# Reading a Nanobody Interface on an EF-Tu-like Domain

Start with a proline. It sits between two isoleucines in a loop of the target, a translation elongation factor EFTu-like domain-containing protein from Candidatus Kerfeldbacteria (the sequence may be one domain of it). Nothing here has been made or tested in a laboratory: structures and binding effects alike are computed.

Target: MGIQGGNLEDFRGKVIKVFNHIRCVGIEVKKGTLNKGDILMFVKDGSLSLRNPKVYKYTQRIDSIEIDHQPVDKVEKRQRCGVKINIPIPGTLPPNGAVVTRVPAG

Starting nanobody: EVQLVESGGGQVETGGSLRLSCQASGSLSSYFQMAWFRQRPGKEREFVATIYIDNGATTYGSSVKGRFTISRDNAKSTVYLQMNSLKPEDTAVYYCYANWRYGPSWGQGTQVTVSS

A model of the two together, with the target as the first chain:
């Protein structure tokens, strides 16, 4: 039995807002769909400084997704959602403008 | 799957030094960021130091800045924490953390005990 469809390789999103106090980011889906349980990679070029990487990269399984503060299992193209970011290092949330892609589960 | 193995913990007197190692499975180039955290008795796990793998940039927690240095050896797939001027309040279990393409991973920890 295989896993039924999903746009695993063609998903693209963008971080459109960072909520530092609650450690969440807002994501707008640009292509494909975002599903609960997806592994997302956040990438931003140009985060240059002596104290930051040349390219921001972070990956996390997304176990909960909200639209308008309500839990959902799926987010479609053009929709905006909030996701919790679990990285424990201070000051390292995915920045505004980060490109979001899906990492295949394998 | 990621394996992170810490070593180098032990007992040392106040003012002494220790170097912790975290050996990571595979090549360090597979990782985005690595870090050290610690958990002092009765306290929550707290950030100690981090290194970004692509450019080597580092950041430190305020309580250890100037005394601890995070570094790496790509050939050995290892990240280090050099701890100098140790104090009793540095007594803790120290954990290695890594983020890579499939998400975060933690080591099992190594105990550091600083005696008076």
């Amino acid at each position: 039995m295989g896993i039924q469809g999903g746009n695993l390789e063609d998903f693209r999103g963008k971080v459109i807002k960072v909520f530092n106090h609650i450690r969440c980011v807002g994501i707008e889906v640009k292509k494909g769909t975002l599903n609960k349980g997806d592994i997302l990679m956040f990438v931003k070029d140009g985060s240059l400084s002596l104290r930051n990487p040349k390219v921001y990269k972070y990956t996390q399984r997304i176990d909960s997704i909200e639209i308008d503060h309500q839990p959902v299992d799926k987010v479609e193209k053009r929709q905006r959602c909030g996701v919790k970011i679990n990285i424990p290092i201070p000051g390292t949330l995915p920045p505004n403008g980060a490109v979001v892609t899906r990492v295949p589960a394998g | 799957e990621v394996q992170l193995v810490e070593s180098g913990g032990g007992q040392v007197e106040t003012g002494g030094s220790l170097r912790l190692s975290c050996q990571a499975s595979g090549s360090l180039s597979s990782y985005f960021q690595m870090a050290w955290f610690r958990q002092r008795p009765g306290k929550e796990r707290e950030f100690v130091a981090t290194i970004y793998i692509d450019n080597g940039a580092t950041t430190y927690g305020s309580s250890v800045k100037g005394r601890f240095t995070i570094s790496r050896d790509n050939a050995k797939s290892t990240v280090y924490l050099q701890m100098n001027s140790l104090k009793p309040e540095d007594t803790a279990v120290y954990y290695c953390y890594a983020n890579w393409r499939y998400g975060p991973s933690w080591g099992q920890g190594t105990q550091v005990t600083v005696s008076s």

Numbering runs straight along each chain, not by an antibody scheme. The proline is the target's Pro88, in the stretch Ile87-Pro88-Ile89-Pro90. In the starting design, the binder's Phe37, Tyr97 and Trp106 pack on it, while Phe47 covers Ile89 and Pro90. Next door is a target strand with Lys57, Tyr58 and Thr59, met by CDR1 and CDR3. CDR2 reaches the loop around Asn52 and Pro53, and the tip of CDR3 meets Val103.

Each variant alters the working design, meaning the best so far, which at first is the starting nanobody.

## F32T and Y52S

This variant replaces two aromatic residues, one in CDR1 and one in CDR2. The double mutant is classified, by prediction, as strongly affinity-reducing, so the working design stays. Phe32 packs on the target's Met41, Lys57 and Tyr58, and Tyr52 on its Pro53. The model cannot place Thr32 or Ser52 dependably, so there are no new contacts to read. Loss of aromatic surface is a likely reason, but the two changes cannot be separated.

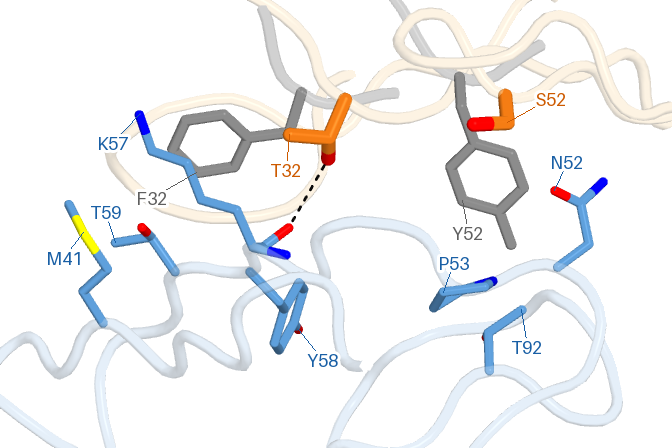
Close-up of F32T and Y52S, old side chains gray and new ones orange, with target residues including Met41, Pro53, Lys57 and Tyr58 in blue. Dashes in these pictures mark polar contacts in a single prediction; the text counts only contacts that most of the models share.

## D54H, A57P and R101L

Two changes fall in CDR2 and one in CDR3. The flag here is a possible no-op: predicted affinity is about the same, and the working design is kept. Asp54 only grazes the target's Pro53, Lys54 and Val55, and His54 holds nothing steadily. Pro57 gives up Ala57's packing on Arg51 and Asn52, and the binder's Asn55 loses its side-chain hydrogen bond to Asn52's backbone. Leu101 keeps both of Arg101's contacts, a backbone hydrogen bond to Thr59 and packing on Val103. This suggests that a positive charge at 101 matters little, though opposing effects could be cancelling.

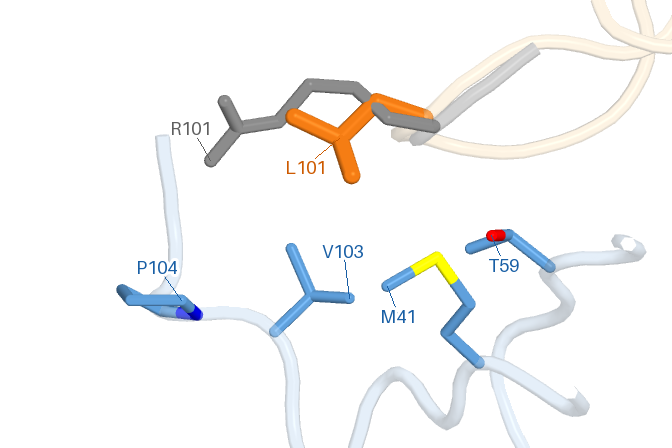
Close-up of R101L with the target's Met41, Thr59, Val103 and Pro104.

## Y97H and N99M

Both changes are in CDR3. Introduced together into this binder, they are predicted to be a large setback for binding, and the working design is unchanged. Tyr97 packs on the target's Pro88 and Ile89. Asn99 packs on Tyr58, and its side chain hydrogen-bonds to Thr59's backbone. Neither replacement has a reliable modelled position. Methionine cannot offer asparagine's polar group, which may be part of the cost, but His97 could equally be responsible.

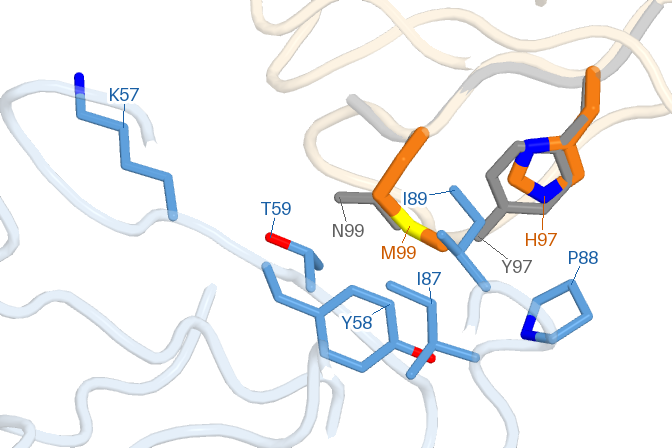
Close-up of Y97H and N99M, laid onto the earlier design's pose, with target residues including Tyr58, Thr59, Pro88 and Ile89.

## A57S, N99L and P104T

One CDR2 change joins two in CDR3. Judged against the working design, the trio is predicted to confer much weaker binding, and it is not carried forward. Ala57 packs on the target's Arg51 and Asn52, Asn99 makes the Tyr58 and Thr59 contacts just described, and Pro104 merely brushes Thr59. The model offers no trustworthy contacts for the new side chains. Leucine, like methionine, lacks the polarity to replace Asn99's hydrogen bond, a plausible but unproven reason.

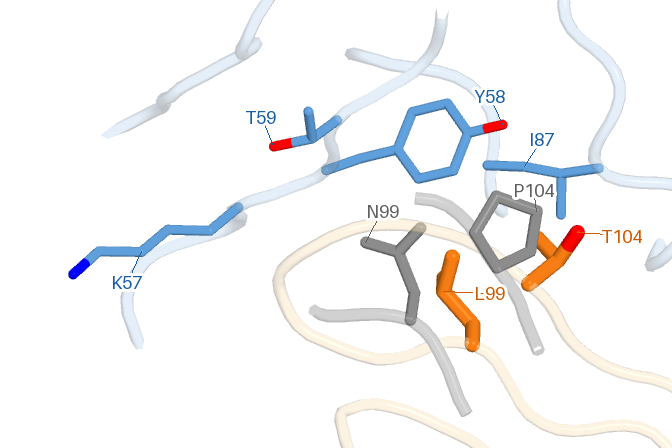
Close-up of N99L and P104T with the target's Lys57, Tyr58, Thr59 and Ile87.

## Q33S and N99F

Here CDR1 and CDR3 change together. The mutant is classified as strongly affinity-reducing, again a prediction, and the working design holds. Gln33 packs on the target's Ile89, while Asn99 bridges Tyr58 and Thr59. Ser33 and Phe99 have no settled placement. An aromatic ring could pack at 99 but cannot replace the lost side-chain hydrogen bond, which may explain part of the drop. Ser33's share is unknown.

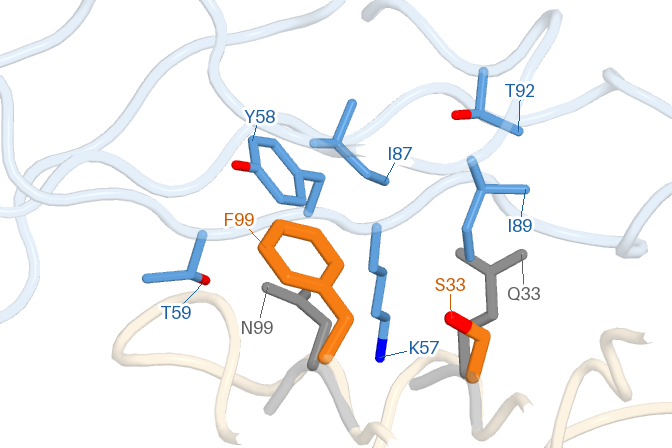
Close-up of Q33S and N99F, laid onto the earlier design's pose, with target residues including Tyr58, Thr59, Ile87 and Ile89.

## F32A and Y97R

This variant removes one ring from CDR1 and another from CDR3. It is flagged for a possible affinity loss, predicted to be large, so the working design remains. Phe32 covers the target's Met41, Lys57 and Tyr58; Tyr97 covers Pro88 and Ile89. Contacts for Ala32 and Arg97 cannot be read with any certainty. The likely problem is lost aromatic packing on both patches, with no way to divide the blame.

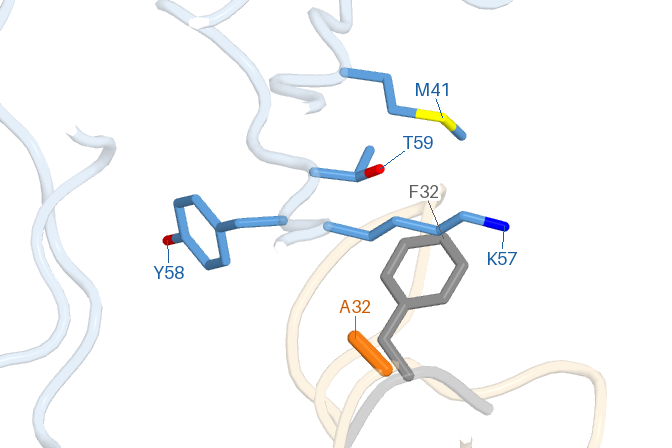
Close-up of F32A, laid onto the earlier design's pose, with the target's Met41, Lys57, Tyr58 and Thr59.

## Y97H and Y102F

Histidine returns at 97, now with a phenylalanine at 102, also in CDR3. Introduced into this binder, the pair is predicted to be a severe setback for binding, and it is set aside. Tyr97 packs on the target's Pro88 and Ile89, Tyr102 on its Val103. Both new side chains lack a dependable position. Histidine's smaller, more polar ring may suit the oily proline-isoleucine loop less well, but Y102F is not cleared.

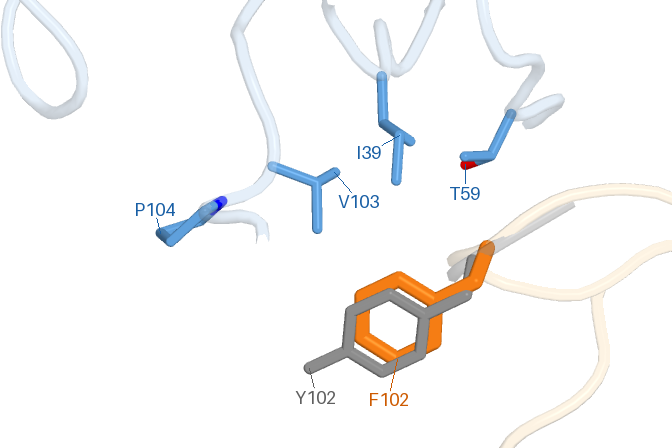
Close-up of Y102F, laid onto the earlier design's pose, with the target's Ile39, Thr59, Val103 and Pro104.

## F32H, A57D and R101V

One change falls in each CDR. Judged against the working design, this variant is predicted to confer improved binding, and it becomes the new working design. His32 keeps Phe32's packing on the target's Met41, Lys57 and Tyr58 and adds a hydrogen bond to Thr59. Val101 keeps the backbone hydrogen bond to Thr59 but packs on Met41 instead of Val103. CDR2 loses ground: Asp57 finds no steady partner, Tyr52 leaves Pro53, and Asn55 drops its bond to Asn52's backbone. A ring that is also polar plausibly suits position 32, though the gain belongs to the trio.

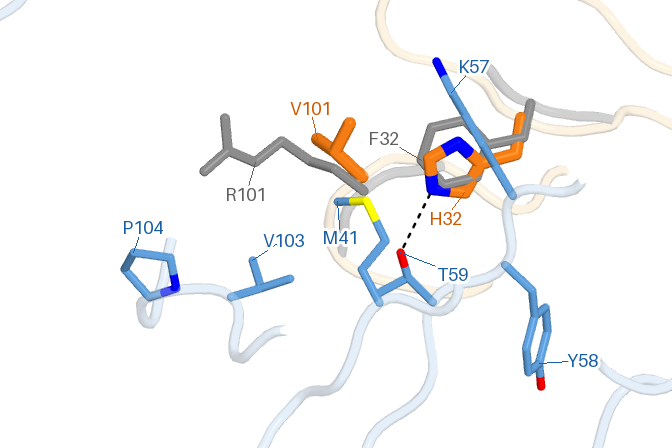
Close-up of F32H and R101V with target residues including Met41, Lys57, Tyr58 and Thr59.

## V101P and Y102W

Two neighbours in CDR3 change. The mutant is classified, by prediction, as strongly affinity-reducing, and the working design stays. Val101 packs on the target's Met41 and hydrogen-bonds to Thr59 through its backbone; Tyr102 packs on Val103. The modelled variant gives no firm contacts for either replacement. Proline's backbone has less capacity for hydrogen bonding, a possible reason, but Trp102 may contribute.

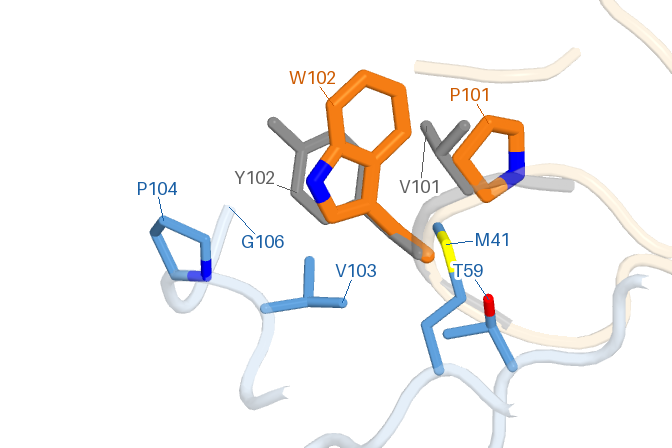
Close-up of V101P and Y102W with target residues including Met41, Thr59, Val103 and Gly106.

## D54E and Y97W

CDR2 gains a longer acid and CDR3 a larger aromatic. The flag is a possible affinity gain, and on this prediction the variant becomes the working design. Asp54 already forms a salt bridge with the target's Lys57; Glu54 keeps it and also packs on that lysine. Trp97 retains Tyr97's hold on Pro88 and Ile89 and extends it to Ile87. In exchange, Ala35 loses its packing on Ile89 and Val101 its packing on Met41. Greater reach at both positions probably helps, in unknown proportion.

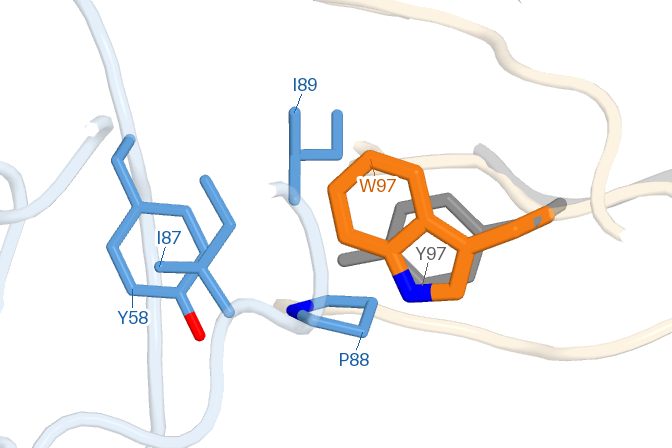
Close-up of Y97W with the target's Tyr58, Ile87, Pro88 and Ile89.

## N99R and V101T

Both changes are in CDR3. Introduced into this binder, they are predicted to be a large setback for binding, and the working design is retained. Asn99 packs on the target's Tyr58 and hydrogen-bonds through its side chain to Thr59's backbone; Val101 uses its own backbone to bond Thr59. No clear contacts emerge for Arg99 or Thr101. Arginine is polar, so polarity alone evidently does not rescue 99; its size and charge may be the trouble.

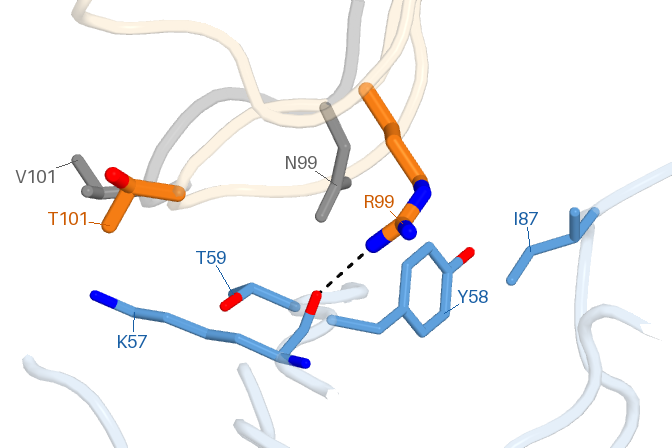
Close-up of N99R and V101T with the target's Lys57, Tyr58, Thr59 and Ile87.

## N55Y and P104E

A CDR2 asparagine becomes aromatic and a CDR3 proline becomes acidic. Judged against the working design, the pair is predicted to confer improved binding, and it is carried forward. Asn55 just brushes the target's Lys54, whereas Tyr55 packs on Lys54 and Val55. Glu104 has only a glancing touch on Pro88, replacing Pro104's light touches on Tyr58, Thr59 and Gln60. Elsewhere, Tyr52 regains Pro53, and Asp57's side chain bonds to Lys54's backbone. Tyr55's larger surface is the likelier source of the gain, but this is not isolated.

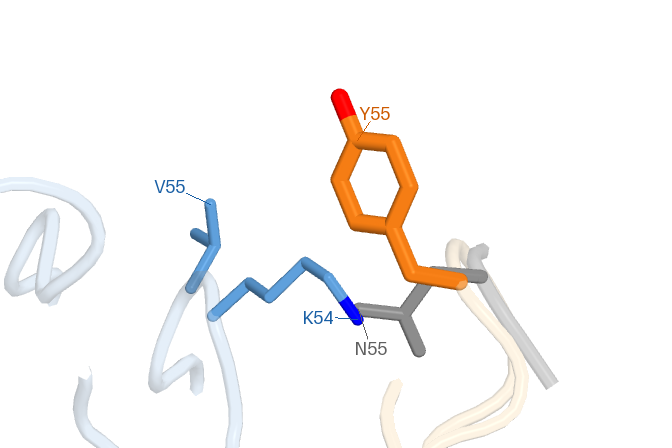
Close-up of N55Y with the target's Lys54 and Val55.

## D57Q, Y102K and G103K

CDR2 loses an acid and CDR3 gains two lysines. The mutant is classified as strongly affinity-reducing, by prediction, and is not kept. Asp57 packs on the target's Pro53, bonds to Lys54's backbone and forms a salt bridge with Lys54. Gln57 packs on both residues and bonds to Asn52's backbone, but has no charge to pair. Lys102 trades Tyr102's packing on Val103 and Gly106 for a hydrogen bond to Gly106's backbone, and Lys103 touches nothing steadily. Lost charge pairing and lost aromatic packing may both count.

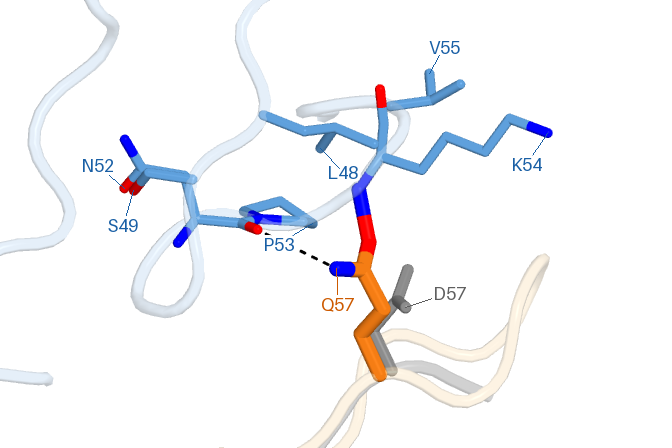
Close-up of D57Q with target residues including Asn52, Pro53, Lys54 and Val55.

## Q33Y and A35M

Two CDR1 residues become bulkier. The variant is flagged for a possible affinity loss, predicted to be large, and the working design stands. Tyr33 touches the target's Lys57, Tyr58 and Ile87 only lightly, much as Gln33 did with Ile87 and Ile89. Met35 packs on Ile89, which Ala35 only grazed, and Tyr102 gains Ile39. Yet Phe47 loses Pro90, Thr50 loses Ile89 and Tyr52 loses Pro53. The added bulk may disturb these neighbours.

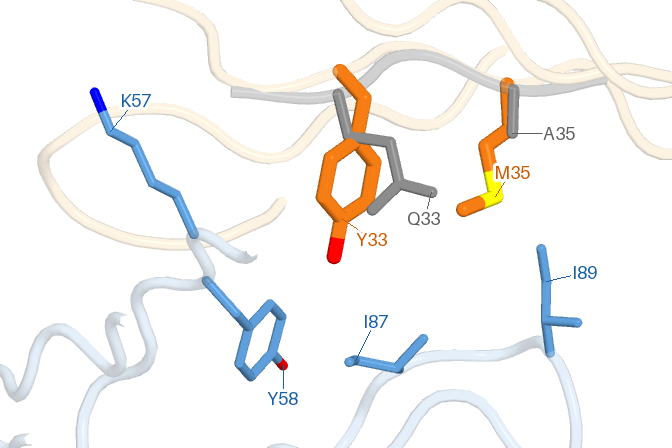
Close-up of Q33Y and A35M with the target's Lys57, Tyr58, Ile87 and Ile89.

## Q33H, Y52L and Y102L

Each CDR changes once. Introduced into this binder, the trio is predicted to be a major setback for binding, and the working design is unchanged. His33 gains a side-chain hydrogen bond to the backbone of the target's Lys57. Leu52, however, leaves Pro53 for a faint touch on Val55, and Leu102 only skims Thr59 and Val103. Tyr55 also loses its packing on Lys54, and Asp57 its packing on Pro53 and its bond to Lys54's backbone. Losing two aromatic rings plausibly outweighs one new bond.

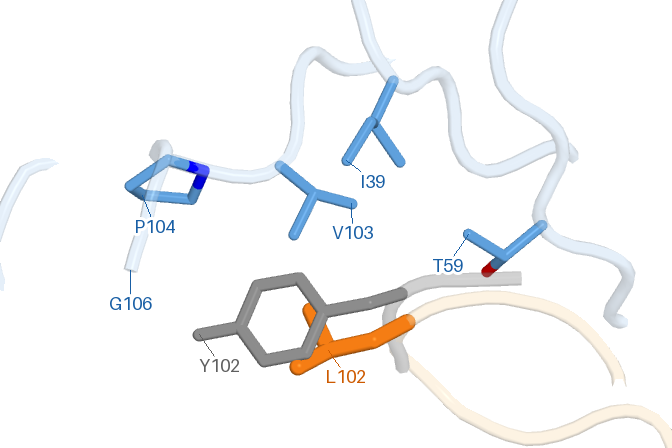
Close-up of Y102L with target residues including Ile39, Thr59, Val103 and Gly106.

## Y52K and N99E

A lysine enters CDR2 and a glutamate CDR3. Judged against the working design, the pair is predicted to confer far weaker binding, and it is dropped. Tyr52 packs on the target's Pro53; Asn99 packs on Tyr58 and bonds to Thr59's backbone. The model finds no convincing arrangement for the new residues. Both changes bring in charge where a neutral side chain had served, a possible reason for the loss.

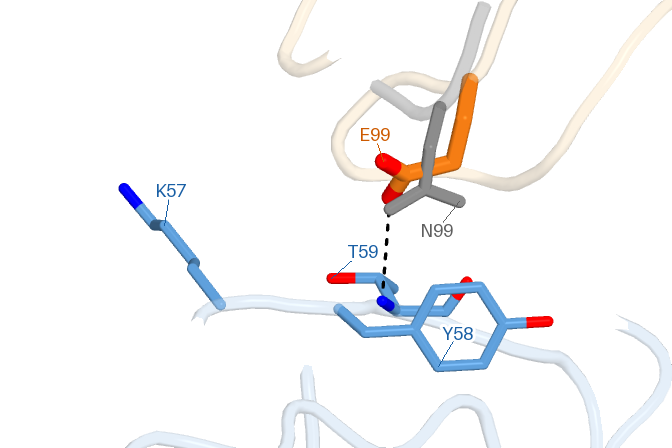
Close-up of N99E with the target's Lys57, Tyr58 and Thr59.

## The best design

The overall best is the working design that came from N55Y and P104E. It carries seven changes: F32H, D54E, N55Y, A57D, Y97W, R101V and P104E. It is predicted to bind far better than the starting nanobody.

Best design: EVQLVESGGGQVETGGSLRLSCQASGSLSSYHQMAWFRQRPGKEREFVATIYIEYGDTTYGSSVKGRFTISRDNAKSTVYLQMNSLKPEDTAVYYCWANWVYGESWGQGTQVTVSS

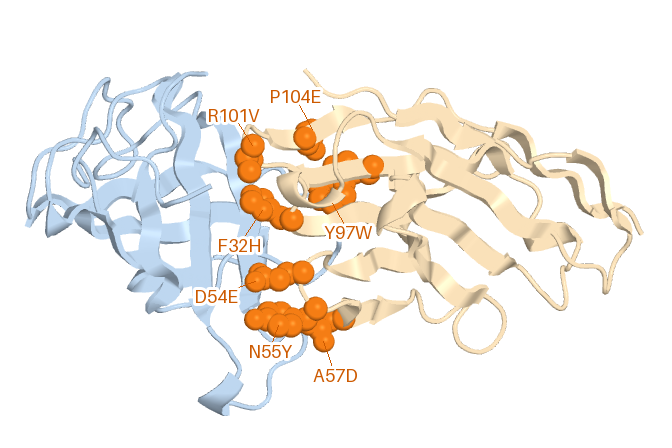
The whole final complex, target pale blue and binder pale orange, with the side chains that differ from the start as orange spheres.

## What this target wants from a binder

The predictions favor a broad aromatic at 97 against the target's Ile87-Pro88-Ile89 loop. Tryptophan appears in an improved variant, while histidine and arginine appear only in poor ones. Phe37, Phe47 and Trp106 support the same patch and were never changed.

At 32, they favor a ring that can also hydrogen-bond: histidine serves Lys57, Tyr58 and Thr59, whereas threonine and alanine accompany large losses. At 99, keep asparagine. Methionine, leucine, phenylalanine, arginine and glutamate all coincide with large predicted losses, though always beside another change.

CDR2 should bring acids to the target's lysines, with Glu54 facing Lys57 and Asp57 facing Lys54, and aromatics at 52 and 55 for Pro53, Lys54 and Val55. Tyr102 is also best left alone, since phenylalanine, tryptophan, lysine and leucine all appear in poor variants. At 101, valine or leucine is tolerated, while proline and threonine are doubtful.

Avoid trading aromatics for small or charged residues at 52 and 97, and be wary of added bulk at 33 and 35. Because every variant combined changes, these remain preferences to test singly, not settled rules.